The target is a DUF1801 domain-containing protein: MTDQTGKQAVDAYIAAAPKEAQPLLRQLRKTIKAAAPEAEERMSYGMPHYAYKGRLVYFAVFKNHIGFYPAGYANKYPEVRRYLAGAGTLRFPLGEPLPVALIEKLVKTRVGENEAKAGSKDRSVRRSSIGRSGL

The starting nanobody, numbered sequentially along its chain, is: DVQLVESGGGLVQAGGSLRLSCAASGFTNDDYADYWGRQAPGKGREWVSGILGDIGMKYYADSVKGRFTISRDNAKNTLYLQMNNLKPEDTALYYCARLGLYRNMYMYWGQGTQVTVSS

Predicted complex (target, then binder):
């Protein structure tokens, strides 16, 4: 799939999601795009994915929550702890408003990290799985 | 130790059916997405189907749509691929994969099970 079809694939993903989740998914998409206007919207691993100098963020809808990836940053943004589950999953419950301000901070933090890595040529590039994920 | 173990492959006549299973063990209590891929002799690997989360959002390659059905039994931690109306071009090593939907987004791979479809 080319980058030109990413928007259409994410449109279809949201349209196929449970009806009650769709407004929150649209709001999340809008928040990500506003926080990372240069990011490319793709479909990877069967879920919406944003790329900017590498992998930026992913999200996926589940029965009772929206998953947002990668998780982390609880030391920098303590409000993340409310949404952490498991070893590093970030879950936004479907029954409540999205934490838009927090999501914006997380996306901008990822942008900065990717920009910093783009100036470095070390072994971390070899751990990227982007070239192997055909979904 | 995490592990993905495929089973259910074998030799089948064209038009027949097989059900593949992938038993997952050792994984943490995190979100996962599960996939089936295949590699035919002398060809590259391709994704066949995927299932995301507990709501069962599913993906199918065009070549198998309508013939293959992916499902997951979360209680048994087992992924399935029901393959109907098999064709010789479906002959491949079939493998499952699990994407951990957590911080590093790591992909875990099974070793595969052979499916051979004779005409």
């Amino acid at each position: 799939m080319t980058d030109q079809t990413g928007k259409q694939a994410v449109d279809a993903y949201i349209a196929a999601a449970p009806k009650e989740a769709q407004p929150l998914l649209r709001q999340l998409r809008k928040t990500i795009k506003a926080a990372a206007p240069e990011a490319e919207e793709r479909m990877s691993y069967g879920m919406p994915h944003y790329a900017y100098k590498g992998r930026l963020v992913y999200f996926a809808v589940f029965k009772n929550h929206i998953g947002f990836y990668p998780a982390g940053y609880a030391n920098k943004y303590p409000e993340v702890r409310r949404y952490l589950a498991g070893a590093g999953t970030l879950r936004f419950p479907l029954g409540e408003p999205l934490p838009v301000a927090l999501i914006e901070k997380l996306v901008k933090t990822r942008v900065g990290e990717n920009e910093a890595k783009a100036g470095s040529k070390d072994r971390s590039v070899r751990r990227s799985s982007i070239g192997r994920s055909g979904l | 130790d995490v592990q993905l173990v495929e089973s259910g492959g074998g030799l089948v006549q064209a038009g027949g059916s097989l059900r593949l299973s992938c038993a997952a063990s050792g994984f943490t209590n995190d979100d996962y997405a599960d996939y089936w891929g295949r590699q035919a002799p002398g060809k590259g690997r391709e994704w066949v189907s995927g299932i995301l989360g507990d709501i069962g959002m599913k993906y199918y390659a065009d070549s198998v749509k309508g013939r293959f059905t992916i499902s997951r039994d979360n209680a048994k931690n087992t992924l399935y691929l029901q393959m109907n109306n098999l064709k010789p071009e479906d002959t491949a090593l079939y493998y499952c994969a699990r994407l951990g939907l957590y911080r590093n987004m790591y992909m875990y791979w099974g070793q595969g099970t052979q499916v051979t479809v004779s005409s």

Every structure and binding outcome here is a prediction from a modelled interface, not a measurement.

## Round 1: D54Y

The D54Y variant is built from the starting design and is predicted to be the weaker binder. In CDR2, Asp54 lies against the target's Phe62 and Lys63 and hydrogen-bonds to the Lys63 backbone. With tyrosine there, the complex cannot be placed reliably. A bulky ring probably cannot reproduce the short carboxylate's approach to that backbone. The starting design remains the incumbent.

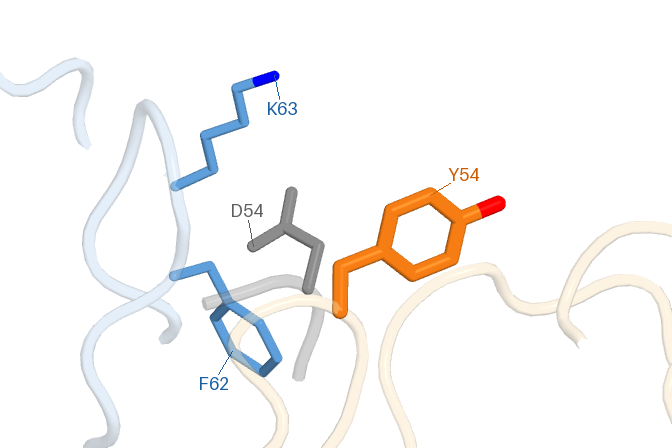
D54Y beside target Phe62 and Lys63, with the old side chain in gray, the new one in orange and target residues in blue. Here and below, any dashes link polar atoms that lie close in one sampled model; the description keeps to bonds found in a majority of the models.

## Round 2: D31E

The predicted effect of D31E on binding, judged against the incumbent, is an improvement. Asp31 in CDR1 rests on the target's Phe62, hydrogen-bonds to His65 and forms a salt bridge with Arg91. Glutamate keeps all of this and, being a methylene longer, also touches target Thr89 and hydrogen-bonds to Tyr69.

Nearby, binder Asp30 leaves the target's Gly86 and Ala87 to pair with Arg91, while binder Leu52 loses target Tyr13. The added polar interactions plausibly outweigh these losses. D31E is carried forward.

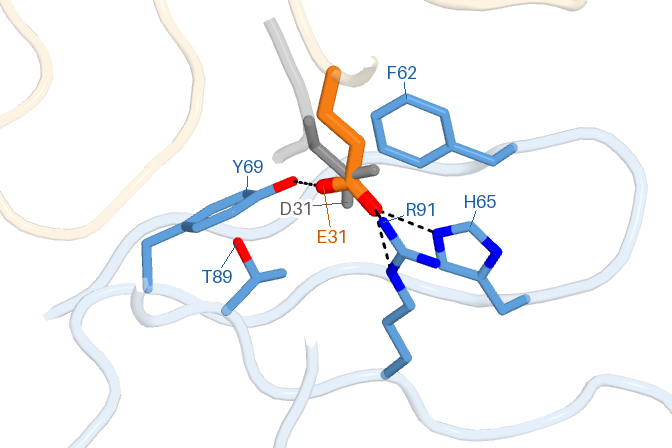
D31E with target Phe62, His65, Tyr69, Thr89 and Arg91.

## Round 3: E31W/L52V/M105V

The computed consequence of E31W/L52V/M105V is weakened binding. Tryptophan removes the charge that paired Glu31 with target Arg91. The valines shorten Leu52, which touched target Met47, and Met105, which reached target Met47, Tyr58 and Tyr69. Any of these could hurt, but the new geometry is uncertain and the mutations cannot be separated. None is kept.

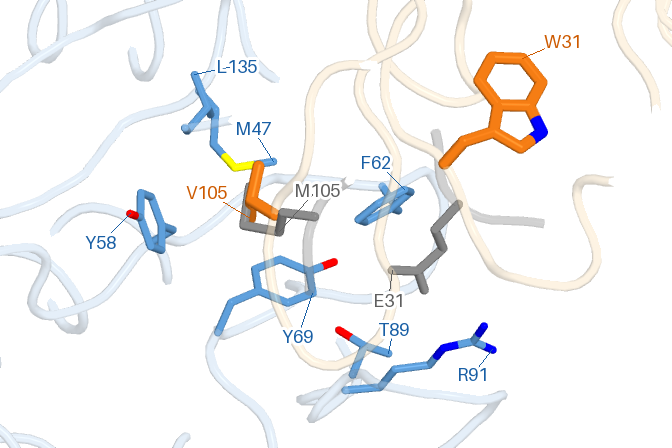
M105V and E31W among target residues including Met47, Tyr58, Phe62, Tyr69 and Arg91.

## Round 4: A33I

Built from the incumbent, the A33I variant is modelled as the weaker binder. Ala33 in CDR1 has no persistent contact with the target, and the isoleucine variant gives no dependable structure, so the contacts do not explain the loss. The incumbent keeps alanine.

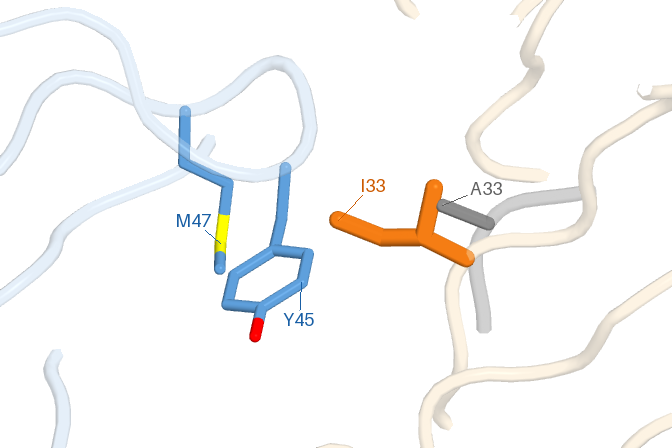
A33I near target Tyr45 and Met47.

## Round 5: Y102D

Judged against the incumbent, Y102D has a roughly neutral effect on predicted binding. This CDR3 residue touches the target's Ala87 as either tyrosine or aspartate, which suggests that the ring adds little against this loop. Elsewhere, binder Met105 slips off target Met47. With no clear gain, the incumbent stands.

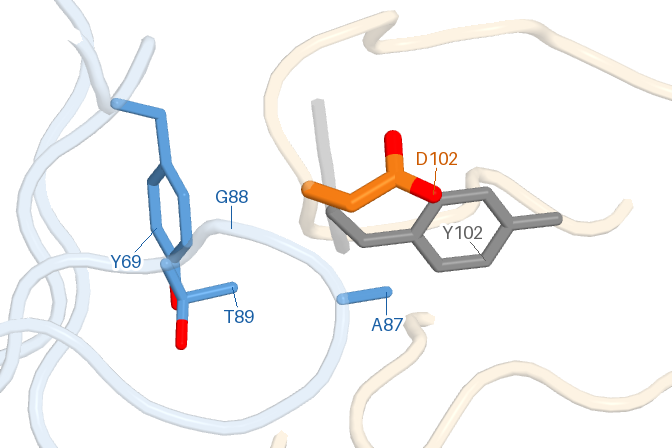
Y102D with target Tyr69, Ala87, Gly88 and Thr89.

## Round 6: G50R

G50R results in greatly weakened predicted binding. Gly50 in CDR2 makes no lasting contact with the target, and the arginine variant has no well-defined docking. One possibility is that a long, charged side chain crowds its neighbours where glycine took almost no room, but no contact demonstrates this. Glycine stays.

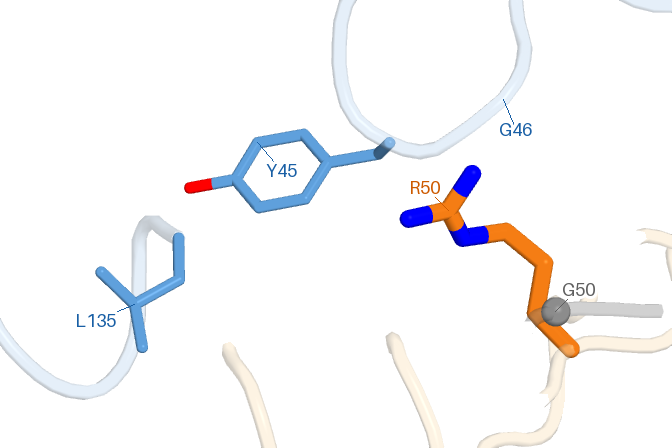
G50R near target Tyr45, Gly46 and Leu135.

## Round 7: I55T

The I55T variant, made from the incumbent, is expected to be much the weaker binder. Ile55 in CDR2 nestles among the target's Pro18, Val61, Phe62 and Lys63, a largely nonpolar patch. Threonine keeps the branched shape but is smaller and carries a hydroxyl. Its placement is uncertain, though poorer hydrophobic burial is a reasonable inference. Isoleucine is retained.

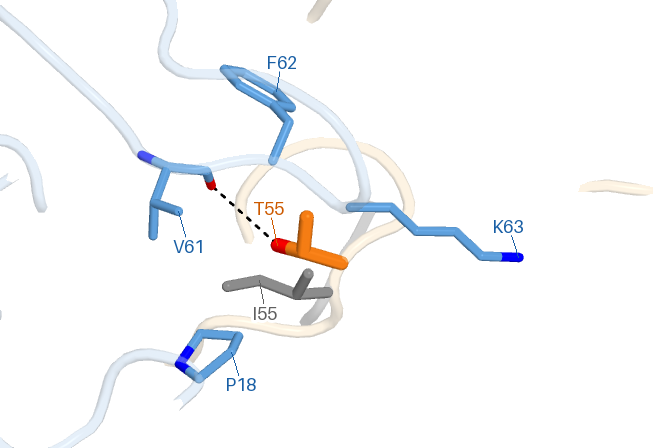
I55T with target Pro18, Val61, Phe62 and Lys63.

## Round 8: D54G

The effect of D54G on modelled binding is a reduction relative to the incumbent. Glycine only grazes the target's Phe62 and Lys63, and the hydrogen bond to the Lys63 backbone disappears. Binder Ile55 also loses target Val61, although binder Leu101 picks up Phe62. Since both a larger and a smaller residue fare worse, Asp54 seems to supply a specific polar anchor, and it stays.

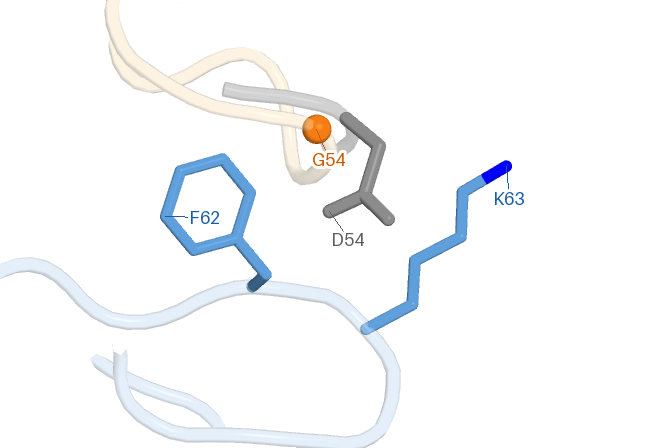
D54G beside target Phe62 and Lys63.

## Round 9: N29D/E31D/Y102D

The predicted consequence of N29D/E31D/Y102D is strengthened binding. Binder position 29 has no stable target contact before or after. Back as aspartate, residue 31 keeps the target's Phe62, His65 and Arg91 but gives up Tyr69 and Thr89. Asp102 touches target Ala87 as the tyrosine did, and binder Leu52 gains target Gly46.

These contacts do not readily explain the improvement. Y102D alone was neutral and E31D reverses an earlier gain, so the credit belongs to the set. All three mutations enter the new incumbent.

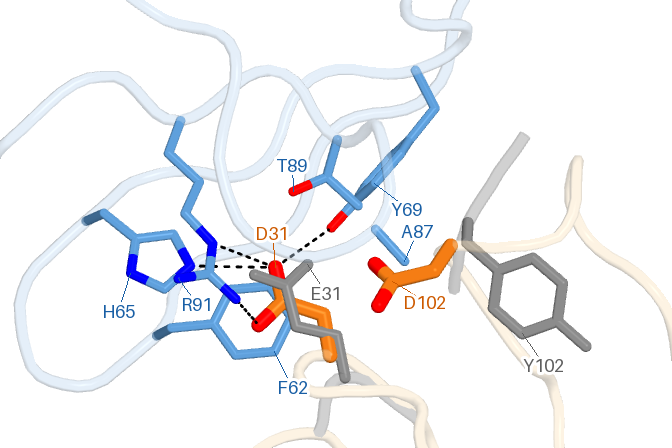
E31D and Y102D with target Phe62, His65, Tyr69, Ala87, Thr89 and Arg91.

## Round 10: D30Y/M57Y/L101W

The D30Y/M57Y/L101W variant is built from this incumbent and is computed to be the weaker binder. Leu101 touched the target's Met47, Phe62 and Tyr69; tryptophan keeps these and spreads onto others, including Tyr58, Ala60 and Thr89. Binder Asp102 also gains a main-chain hydrogen bond with target Ala87.

Against that, Tyr30 forfeits the salt bridge to target Arg91, and Tyr57 holds only target Ala16, where methionine also covered Tyr13 and Ala17. Broader contact at one position need not make a better interface, though the tryptophan's own effect is not isolated. The set is dropped.

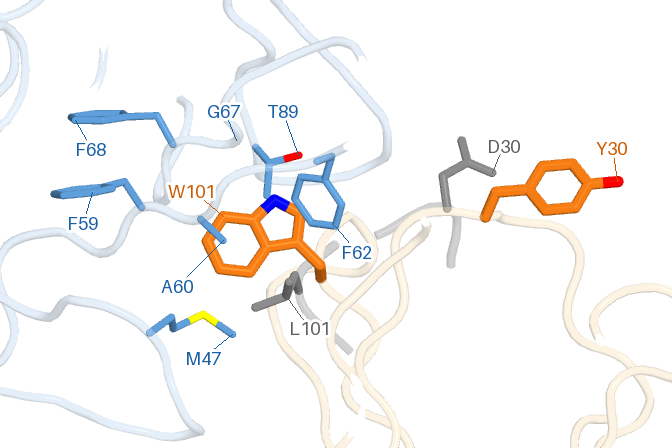
L101W and D30Y with target residues including Met47, Ala60, Phe62 and Thr89.

## Round 11: G53S/I55T/M105F

Against the incumbent, the effect of G53S/I55T/M105F is a large reduction in predicted binding. Binder Gly53 brushed target Phe62, Ile55 filled the patch around target Pro18 and Val61, and Met105 leaned on target Tyr58 and Tyr69. No trustworthy arrangement emerges for the variant. I55T was very costly alone and may suffice to explain this result, leaving the other mutations unresolved. The incumbent is unchanged.

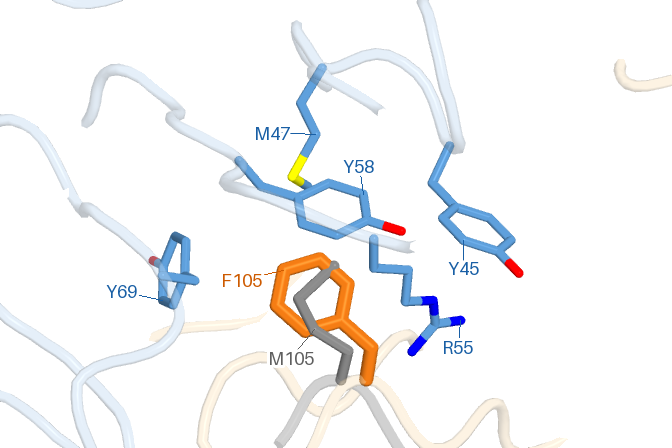
M105F with target Tyr45, Met47, Arg55, Tyr58 and Tyr69.

## Round 12: Y32F/D54L/D102N

Y32F/D54L/D102N leads to sharply weakened binding in the model. In the incumbent, Tyr32 skims target Phe62, Asp54 bonds to the target's Lys63 backbone, and Asp102 meets target Ala87. The variant's contacts cannot be assigned with confidence. A leucine side chain cannot hydrogen-bond, which fits the earlier losses at position 54, but the other mutations may contribute. All are discarded.

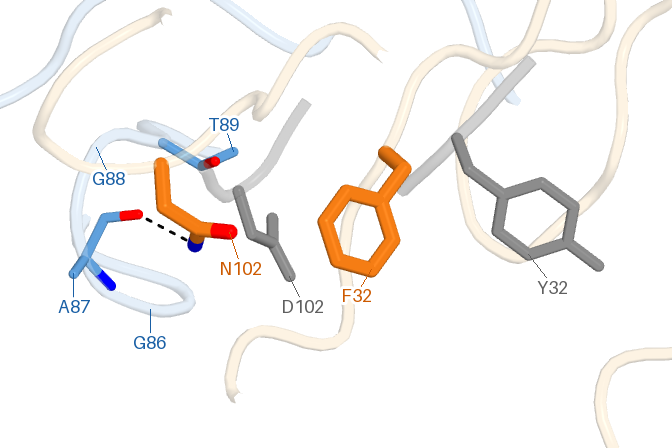
D102N and Y32F with target Gly86, Ala87, Gly88 and Thr89.

## Round 13: D31E/Y35H/D54Y

Derived from the incumbent, D31E/Y35H/D54Y is predicted to be a far weaker binder. Binder Tyr35 lay against the target's Tyr45 and hydrogen-bonded to its backbone, a distance the shorter histidine may not span. D54Y was already unfavorable alone, whereas D31E helped beside target His65 and Arg91 in the starting design. Suspicion therefore falls on positions 35 and 54, though the modelled complex is too uncertain to confirm it. The incumbent holds.

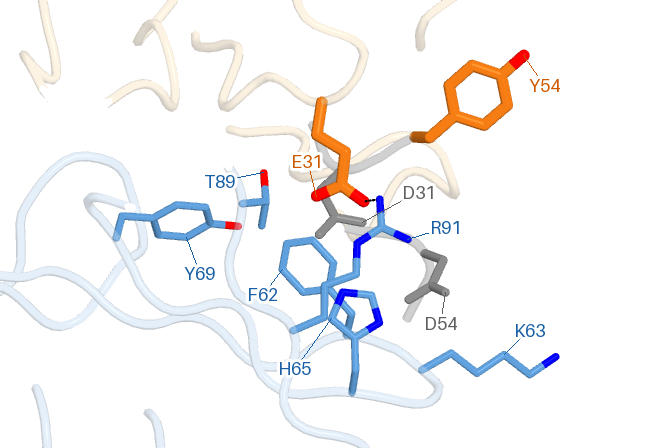
D31E and D54Y with target Phe62, Lys63, His65, Tyr69, Thr89 and Arg91.

## Round 14: D31F/M57Y/N104W

The expected effect of D31F/M57Y/N104W on binding is a large reduction from the incumbent. Phenylalanine cannot replace Asp31's polar bonds to the target's His65 and Arg91. Binder Met57 covered target Tyr13, Ala16 and Ala17, while binder Asn104 only just reached target Pro70. The variant settles into no convincing pose. Loss of the acid is a plausible cause, as in round 3, but neither round isolates it. Nothing is carried forward.

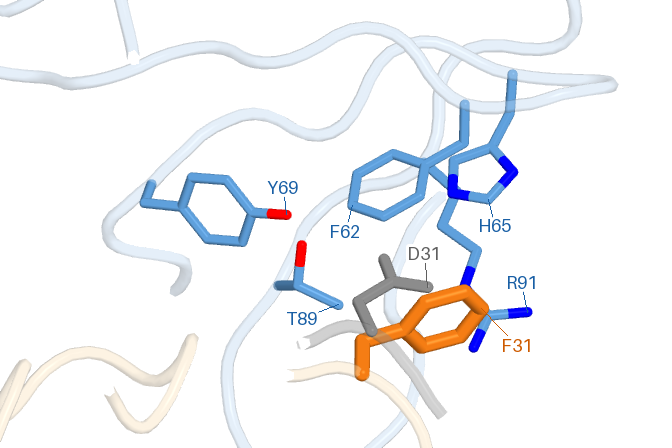
D31F with target Phe62, His65, Tyr69, Thr89 and Arg91.

## Round 15: A33I

The computed consequence of A33I on the present incumbent is greatly strengthened binding. Where alanine had no steady partner, isoleucine lightly touches the target's Tyr45, Met47, Ala60 and Phe62, a hydrophobic surface suited to it. Meanwhile binder Asp102 gains contact with target Gly86 and hydrogen bonds to the backbone of Ala87 and Gly88.

The same mutation lost in round 4, on a binder differing only at positions 29, 31 and 102. Perhaps Ile33 favors a seating that pays off only with those aspartates, such as one that brings Asp102 against the target's loop. A33I is kept.

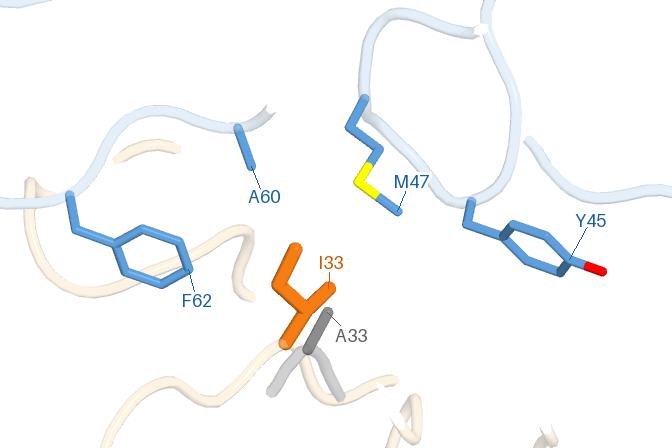
A33I with target Tyr45, Met47, Ala60 and Phe62.

## The resulting design

The best design overall carries N29D/A33I/Y102D and is predicted to bind far better than the start, with a confidently modelled interface: DVQLVESGGGLVQAGGSLRLSCAASGFTDDDYIDYWGRQAPGKGREWVSGILGDIGMKYYADSVKGRFTISRDNAKNTLYLQMNNLKPEDTALYYCARLGLDRNMYMYWGQGTQVTVSS

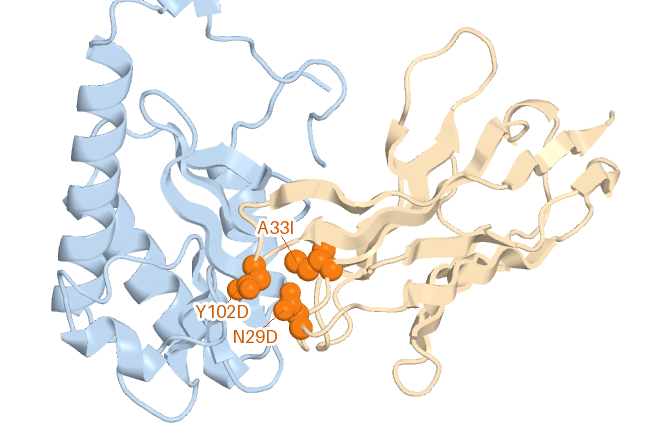
The whole final complex, with the target in pale blue, the binder in pale orange and the N29D/A33I/Y102D side chains as orange spheres.

The predictions favor acidic side chains facing the target's polar groups. Binder position 31 suits a carboxylate for target His65 and Arg91, with aspartate and glutamate each appearing in an improved design. Asp54 holds the target's Lys63 backbone, and in the final model Asp102 hydrogen-bonds along target Ala87 to Thr89.

They also favor aliphatic side chains and methionines over the nonpolar surfaces. Binder Ile55 sits by target Pro18, Val61 and Phe62, and Met57 against the target helix bearing Tyr13 and Ala16. CDR3's Leu99, Leu101, Met105 and Met107 together cover target Tyr45, Met47, Tyr58 and Tyr69, while binder Tyr35 bonds to the Tyr45 backbone. Ile33 is favored with the binder's aspartates at 29, 31 and 102, but not in the other background tried.

The changes to avoid in the binder, by these predictions, are replacing Asp54, putting a small polar residue at 55 and introducing arginine at 50. Every set that added aromatic bulk at the interface also fared worse, although those losses cannot be assigned to single mutations.